# Minibinder design against an Oceanicoccus STAS/SEC14 domain-containing protein

Target sequence (possibly a single domain of the protein): MAFKLEWSGKTVSCHWSGVVKGHDLVTANRLIHSDARFDDLRYMLFLMADIEQVDVTIEDVEKLAAMGIGAAKSNSSLRCATVSTDDDWYGLSSFYQMHMDEAAGPSWSLGLFKTREAAEEWLFDECFI

Starting minibinder: NTRPYKNFVEFIARVYSKDPGKYSKESYASALNTGMKATRKAIKETKSEKERKELKEYLELLKELYEIIVG

Here is the predicted structure of the unmutated complex.
Amino acid sequence: MAFKLEWSGKTVSCHWSGVVKGHDLVTANRLIHSDARFDDLRYMLFLMADIEQVDVTIEDVEKLAAMGIGAAKSNSSLRCATVSTDDDWYGLSSFYQMHMDEAAGPSWSLGLFKTREAAEEWLFDECFI
Amino acid sequence: NTRPYKNFVEFIARVYSKDPGKYSKESYASALNTGMKATRKAIKETKSEKERKELKEYLELLKELYEIIVG
């Protein structure tokens, strides 16, 4: 099992471990986007510091971006943070963000951080919301 | 199927051309390095010489984009 979801208030945290595959990312995002709590969700946190490997293709990221573009129309207030030290994940995340930003319609704020503390500080910063 | 790799090249080129300063050089470099790595893997794994030729062309375009944007 590559991930576990944890819902608390208006936050969903996704704890990743092992090999992260594209279908796991699609599944996690589908579960979150289809949840009854999604319309009131404000924060998404992907905790990937303990992963062994990223096995995700360009096609996987394009699919994830298409899902995110659709979901952002339903909830345009979401802030998303990822905690990782993996360079491959940084590249995939940058590509994903470009797709979200370049699409017509609302886009989410996406942050990339090396520590959970930095991610939460950015995610919950009330002064800039 | 080489279409995802062609789409990647065209997308990065388009994003940069529209607003070169929108993303940091680090963001472009990270995306391009990931794209080049994926393209090199596809070149090694494909069994089609037609596809391999196309993928090699896309890899060269990615290298050129990297030089323009990051270099």

All structures and changes in binding described here were predicted by computer, not measured.

## F11L

F11L, in the binder's first helix, raised predicted affinity over the starting design. Leucine lay against the same target residues as phenylalanine had: F95, M98, H99 and E102. Nearby, binder N7 gained a hydrogen bond to target E62, and R14 replaced K22 in a salt bridge with target E102. The smaller side chain may have let its neighbours settle differently. This mutant became the parent, the best design so far and the base for further changes.

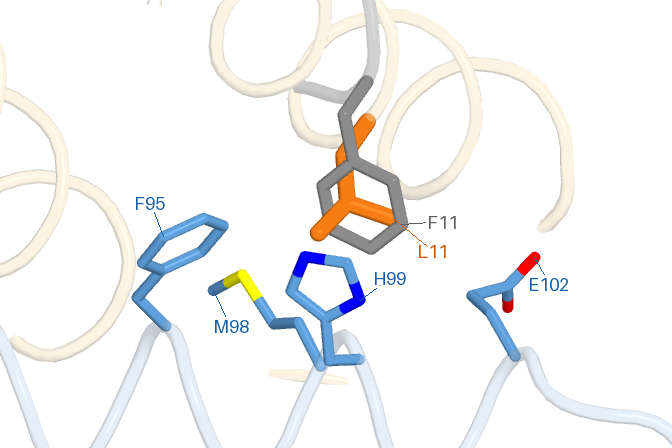
F11L beside target F95, M98, H99 and E102, with the old side chain gray, the new one orange and target residues blue. Throughout, dashed lines are the polar contacts of just the one model drawn; only those that persist from model to model count as bonds in the text.

## L11K

With L11K, predicted affinity fell. Lysine formed a salt bridge with target E102 but lost contact with M98, and binder K18 lost its own bridge to E102. A charge probably suited this partly hydrophobic site less well, and leucine was kept.

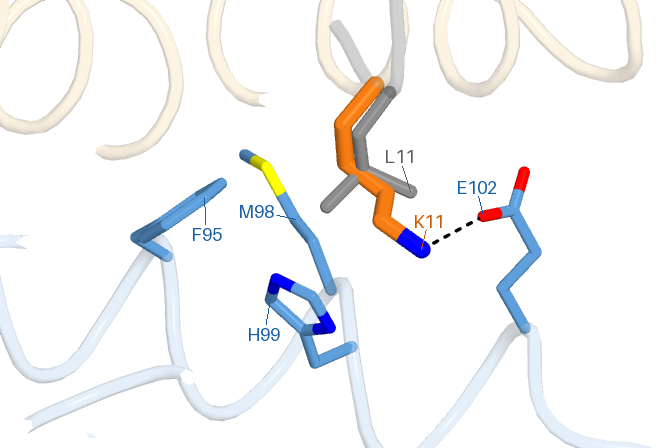
L11K with target F95, M98, H99 and E102.

## S30D

S30D, in the second helix, left predicted affinity about the same and was not kept. Aspartate rested against target Y90 just as serine had, suggesting that either small polar side chain would serve.

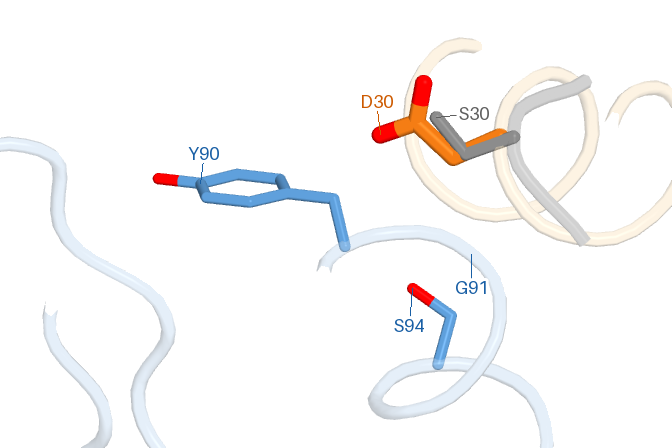
S30D with target Y90, G91 and S94.

## E10D

The E10D mutant was predicted to bind about as tightly as the parent, which stayed in place. This first-helix change shortened the side chain while preserving its charge, and neither residue made a lasting contact with the target.

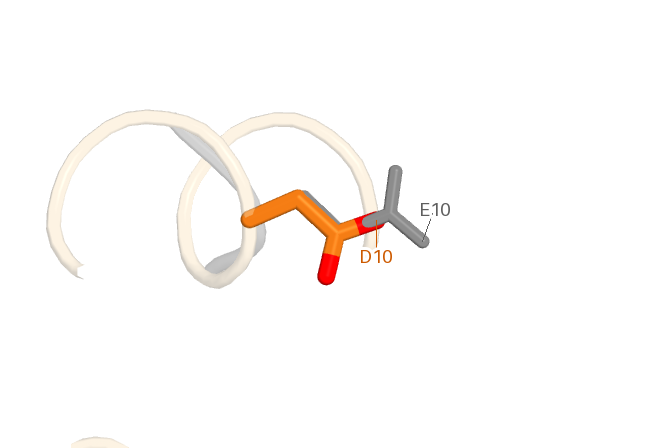
E10D, with no target residue near enough to be drawn.

## K37E

Predicted affinity fell sharply with K37E. In the parent, this second-helix lysine lay against target D88 and formed a salt bridge with it. The mutant could not be placed reliably on the target, plausibly because the charge reversal turned attraction into repulsion. Lysine was retained.

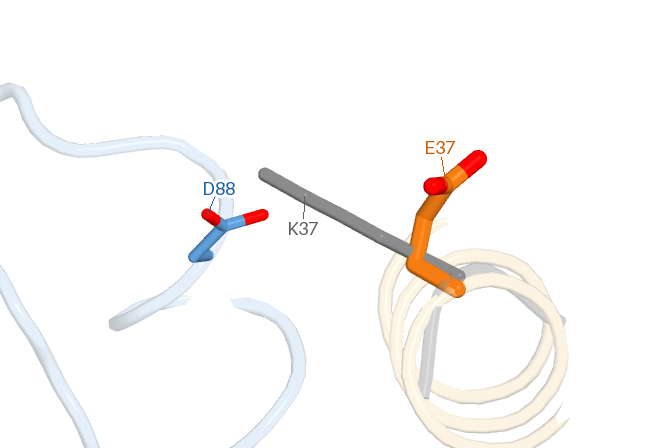
K37E near target D88, with the mutant laid onto the parent's pose.

## F8K/T34S/G35N

The F8K/T34S/G35N mutant was predicted to bind far more weakly and was dropped. Binder F8, in the first helix, had packed against target I58 and F95. Lysine still reached both and added salt bridges to E59 and E62, but binder P4, Y5 and N7 lost contacts along that target helix. In the binder's second helix, S34 kept target G91 but lost L92, while N35 pressed more closely on I58. Poorer hydrophobic packing may have outweighed the new bridges, though no single change could be blamed.

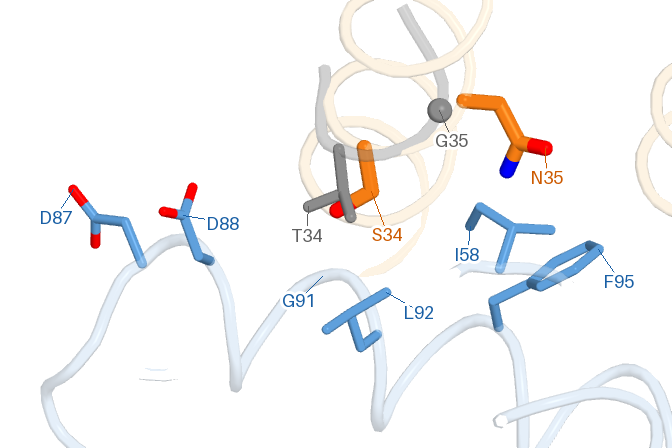
T34S and G35N with target I58, D88, G91, L92 and F95.

## K22E

K22E, in the loop between the binder's helices, caused a large fall in predicted affinity and was discarded. Lysine had rested against target D101, whereas glutamate found no stable partner. The binder shifted, and its V15 lost contact with target E102. Repulsion from the acidic D101 and E102 was a likely cause.

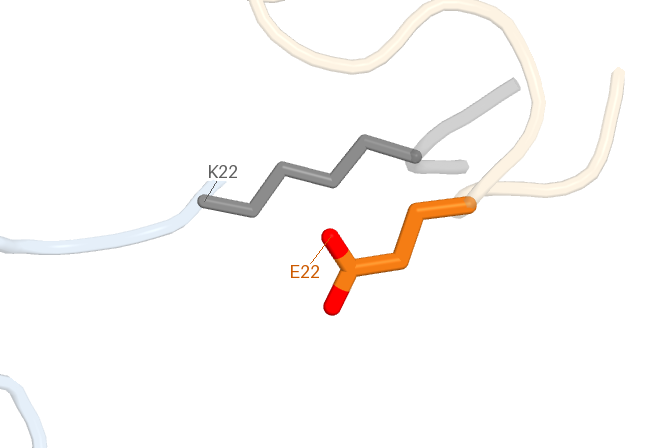
K22E, with the parent laid onto the new pose and no target residue near enough to be drawn.

## F8Q

With F8Q, the binder was predicted to bind much more weakly, so phenylalanine stayed. Glutamine still touched target I58 and F95 and hydrogen-bonded to E62, but binder N7 lost its bond to E62 and L11 came away from F95. As a lone change, it suggested that a polar amide could not replace the aromatic ring against these hydrophobic residues.

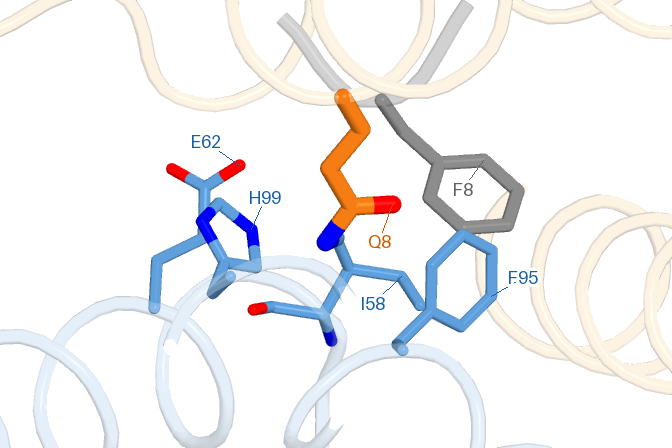
F8Q with target I58, E62, F95 and H99.

## F8V/K22I/A31P

Predicted affinity dropped steeply for F8V/K22I/A31P, and the parent stood. Binder V8 kept target I58 and F95, though with less bulk, and I22 lost the contact with D101. P31 packed against target S94 and F95, which alanine had only grazed, but proline can distort a helix. Binder L11 and V15 also lost target E102. Any of these changes could have contributed.

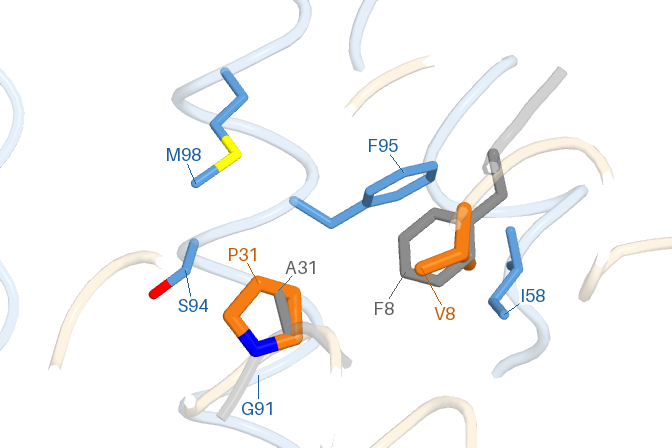
A31P and F8V with target I58, G91, S94, F95 and M98.

## L11A

The L11A mutant was predicted to bind far more weakly and was not kept. Alanine only brushed target F95, H99 and E102 and no longer reached M98. Binder V15 and A31 picked up contacts with M98, but a methyl group was apparently too small to fill the space leucine had occupied.

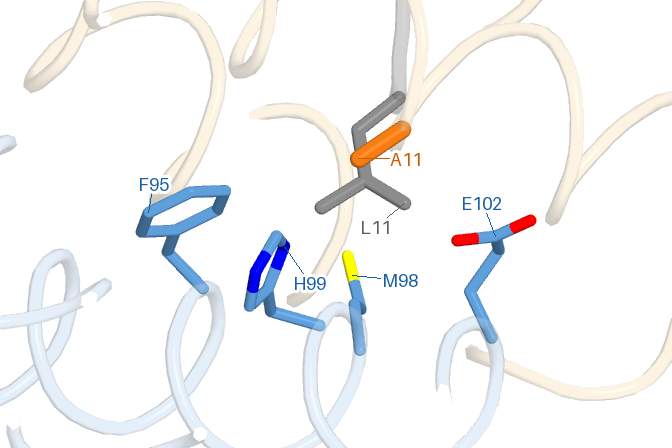
L11A with target F95, M98, H99 and E102.

## A31S

A31S lowered predicted affinity, so alanine remained. Both residues made only glancing contact with target G91, S94, F95 and M98, leaving the result unexplained by contacts. Serine's hydroxyl may have been unwelcome beside this largely nonpolar surface, or it may have destabilized the binder's second helix.

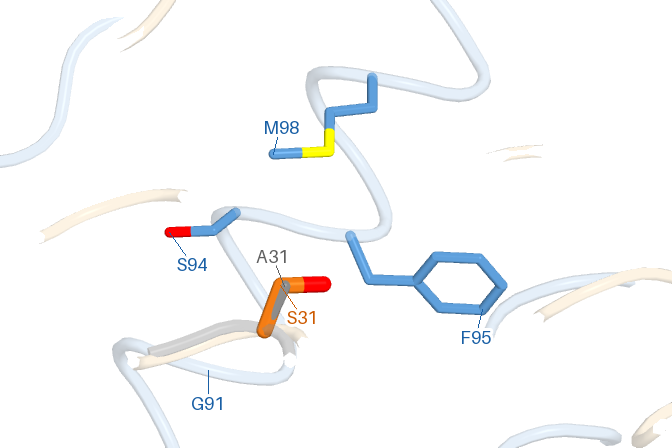
A31S with target G91, S94, F95 and M98.

## Y23N/S27A/K37F

For Y23N/S27A/K37F, predicted affinity fell greatly, and none of the changes was kept. In the parent, the binder's loop residue Y23 had covered target Q97 and M98 and hydrogen-bonded to D101, while S27 only skimmed S94 and M98. The mutant had no dependable binding position. As with K37E, the lysine that paired with target D88 was gone, but losing the tyrosine could also have mattered.

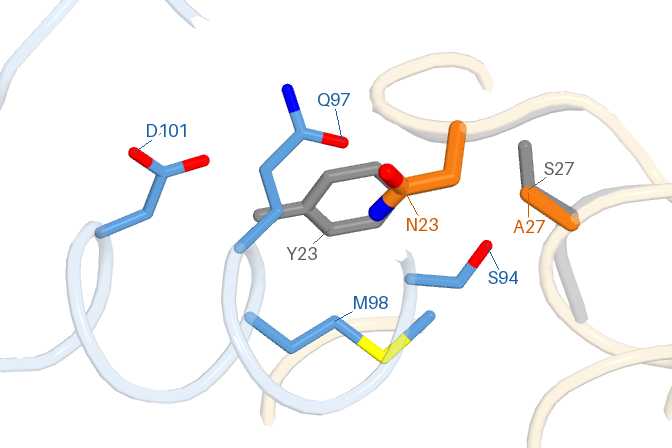
Y23N and S27A with target S94, Q97, M98 and D101, the mutant laid onto the parent's pose.

## P4V/L11F/G35L

The P4V/L11F/G35L mutant was predicted to bind more weakly and was set aside. Binder V4 kept the contact with target E59, F11 touched the same residues as leucine, and L35 added packing against target I58 and F95. However, binder Y5, N7 and R14 lost their interactions with target I58, E62 and E102, respectively. Undoing F11L may have accounted for some of the fall, as may crowding by L35.

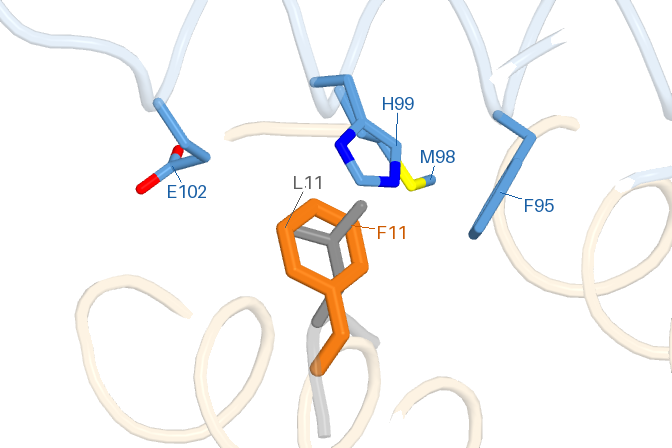
L11F with target F95, M98, H99 and E102.

## N7S/K22A/A38E

N7S/K22A/A38E made little difference to predicted affinity, and the parent was retained. Binder S7 lost the hydrogen bond to target E62, although R3 formed a salt bridge there. E38, in the second helix, lay against target I58 as alanine had. A22 gave up the contact with target D101, which suggested that the fall with K22E owed more to the added negative charge than to the missing lysine.

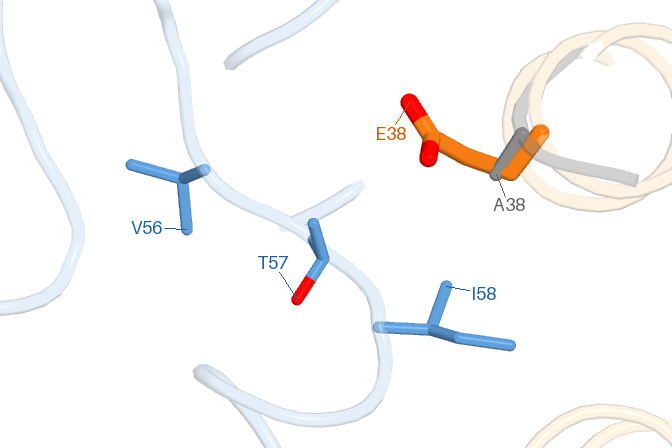
A38E with target V56, T57 and I58.

## E10D/S30D/T34W

Predicted affinity rose with E10D/S30D/T34W. Binder D10 stayed clear of the target, and D30 kept the contact with Y90. Where threonine had touched only target G91 and L92, W34 also spread across T57, I58, V61, D88 and F95. Its broad ring appeared to fill a mostly hydrophobic hollow between the target's helices. Since E10D and S30D had each been neutral alone, tryptophan was the likely source of the gain. This mutant became the parent.

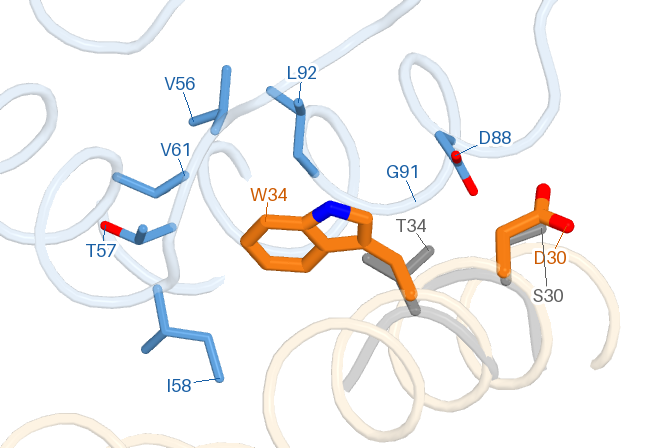
T34W and S30D, with target residues including T57, I58, V61, D88, G91 and L92.

## L11F/A38L/T39I

The L11F/A38L/T39I mutant was predicted to bind more tightly and became the new parent. Binder F11 packed against target F95, M98 and H99 but not E102. L38 offered target I58 a larger hydrophobic side chain, while I39 lost threonine's faint touch there. In the binder's loop, K22 gained a hydrogen bond to the backbone of target D101, and Y23 moved its hydrogen bond from D101 to E102. Binder N7 lost its bond to target E62, and K41 its salt bridge with D55.

The gain could not be assigned to any one change. Leucine had earlier outperformed phenylalanine at position 11, so either that preference depended on its surroundings or the other changes outweighed it.

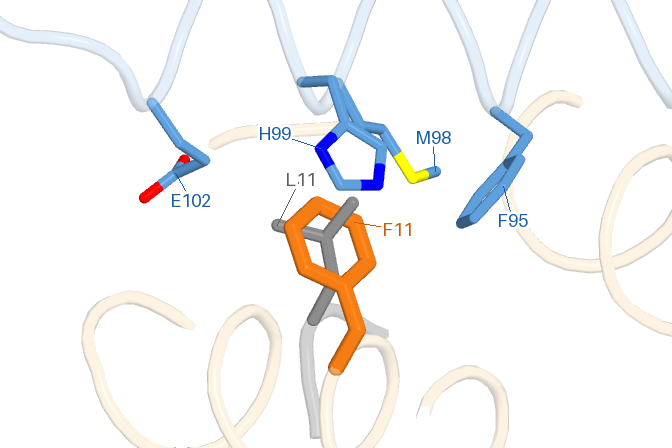
L11F with target F95, M98, H99 and E102.

## V15A

With V15A, predicted affinity held roughly steady, and valine stayed. The shorter first-helix side chain had only marginal contact with target E102, but binder F11 now reached that residue and Y23 hydrogen-bonded to the backbone of target M98. These adjustments may have offset the lost packing.

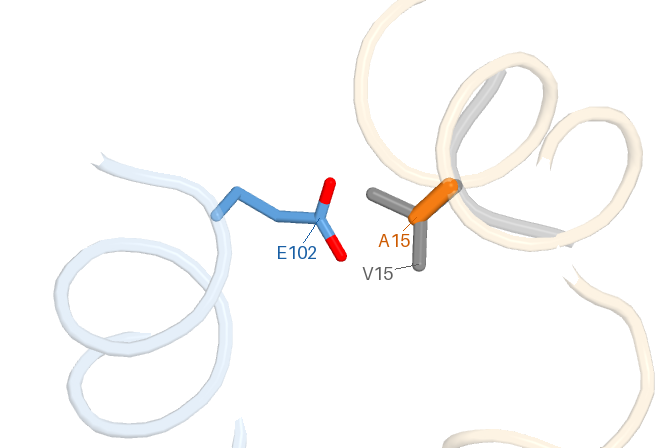
V15A with target E102.

## R3Q/F8P/S27E

R3Q/F8P/S27E brought a large fall in predicted affinity and was not adopted. Binder position 3 had no persistent target contact before or after, and E27 only grazed target S94, Q97 and M98. P8 still touched target I58 and F95, but binder P4 and Y5 lost E59 and I58, and K22 lost its backbone bond to D101. Proline may have disturbed the first helix as well as removing the aromatic ring, though it was not tested alone.

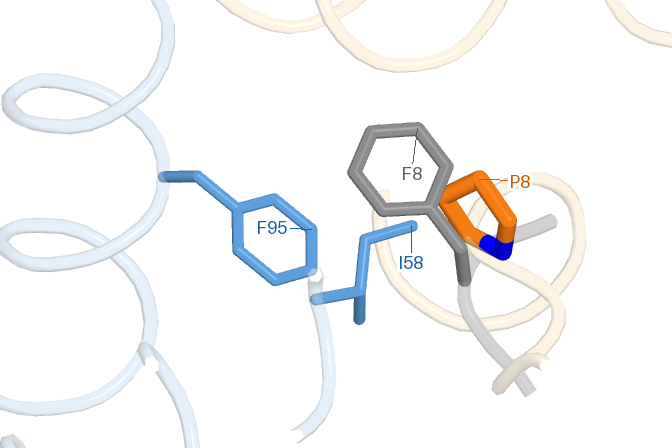
F8P with target I58 and F95.

## What the predictions favored

The best design came from the L11F/A38L/T39I mutant: NTRPYKNFVDFIARVYSKDPGKYSKESYADALNWGMKLIRKAIKETKSEKERKELKEYLELLKELYEIIVG

It differed from the start by E10D/S30D/T34W/A38L/T39I, with position 11 back at phenylalanine. It was predicted to bind far more tightly than the start, with a confidently modelled interface.

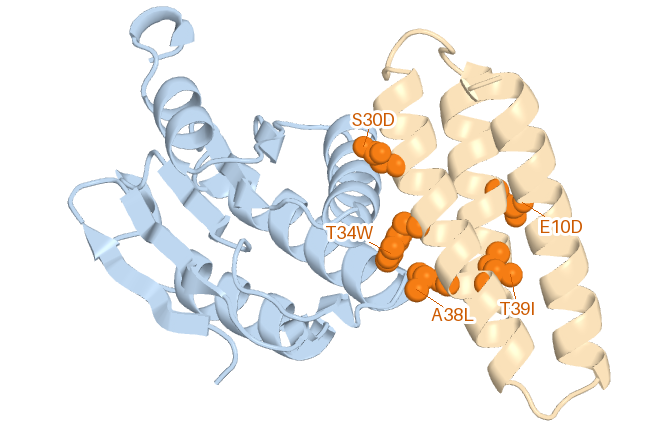
The final complex, with the target pale blue, the binder pale orange and side chains that differ from the start as orange spheres.

The predictions favored large hydrophobic side chains over target I58, L92, F95 and M98: phenylalanine at binder position 8, leucine or phenylalanine at 11, and tryptophan at 34. Alanine was preferred to serine at 31, while leucine at 38 was favored only in combination. Around this core, the best design met the target's acidic residues with lysines, pairing binder K37 with D88 and K18 and K22 with E102, while binder Y23 covered M98 and hydrogen-bonded to E102. Binder positions 10, 15 and 30 tolerated the modest changes tried.

The predictions disfavored glutamate at binder positions 22 and 37, lysine or alanine at 11, and every mutant that replaced F8. Mutants with proline at 8 or 31 also fared badly, though always with other changes present. New salt bridges or hydrogen bonds did not appear to make up for poorer hydrophobic packing in the core.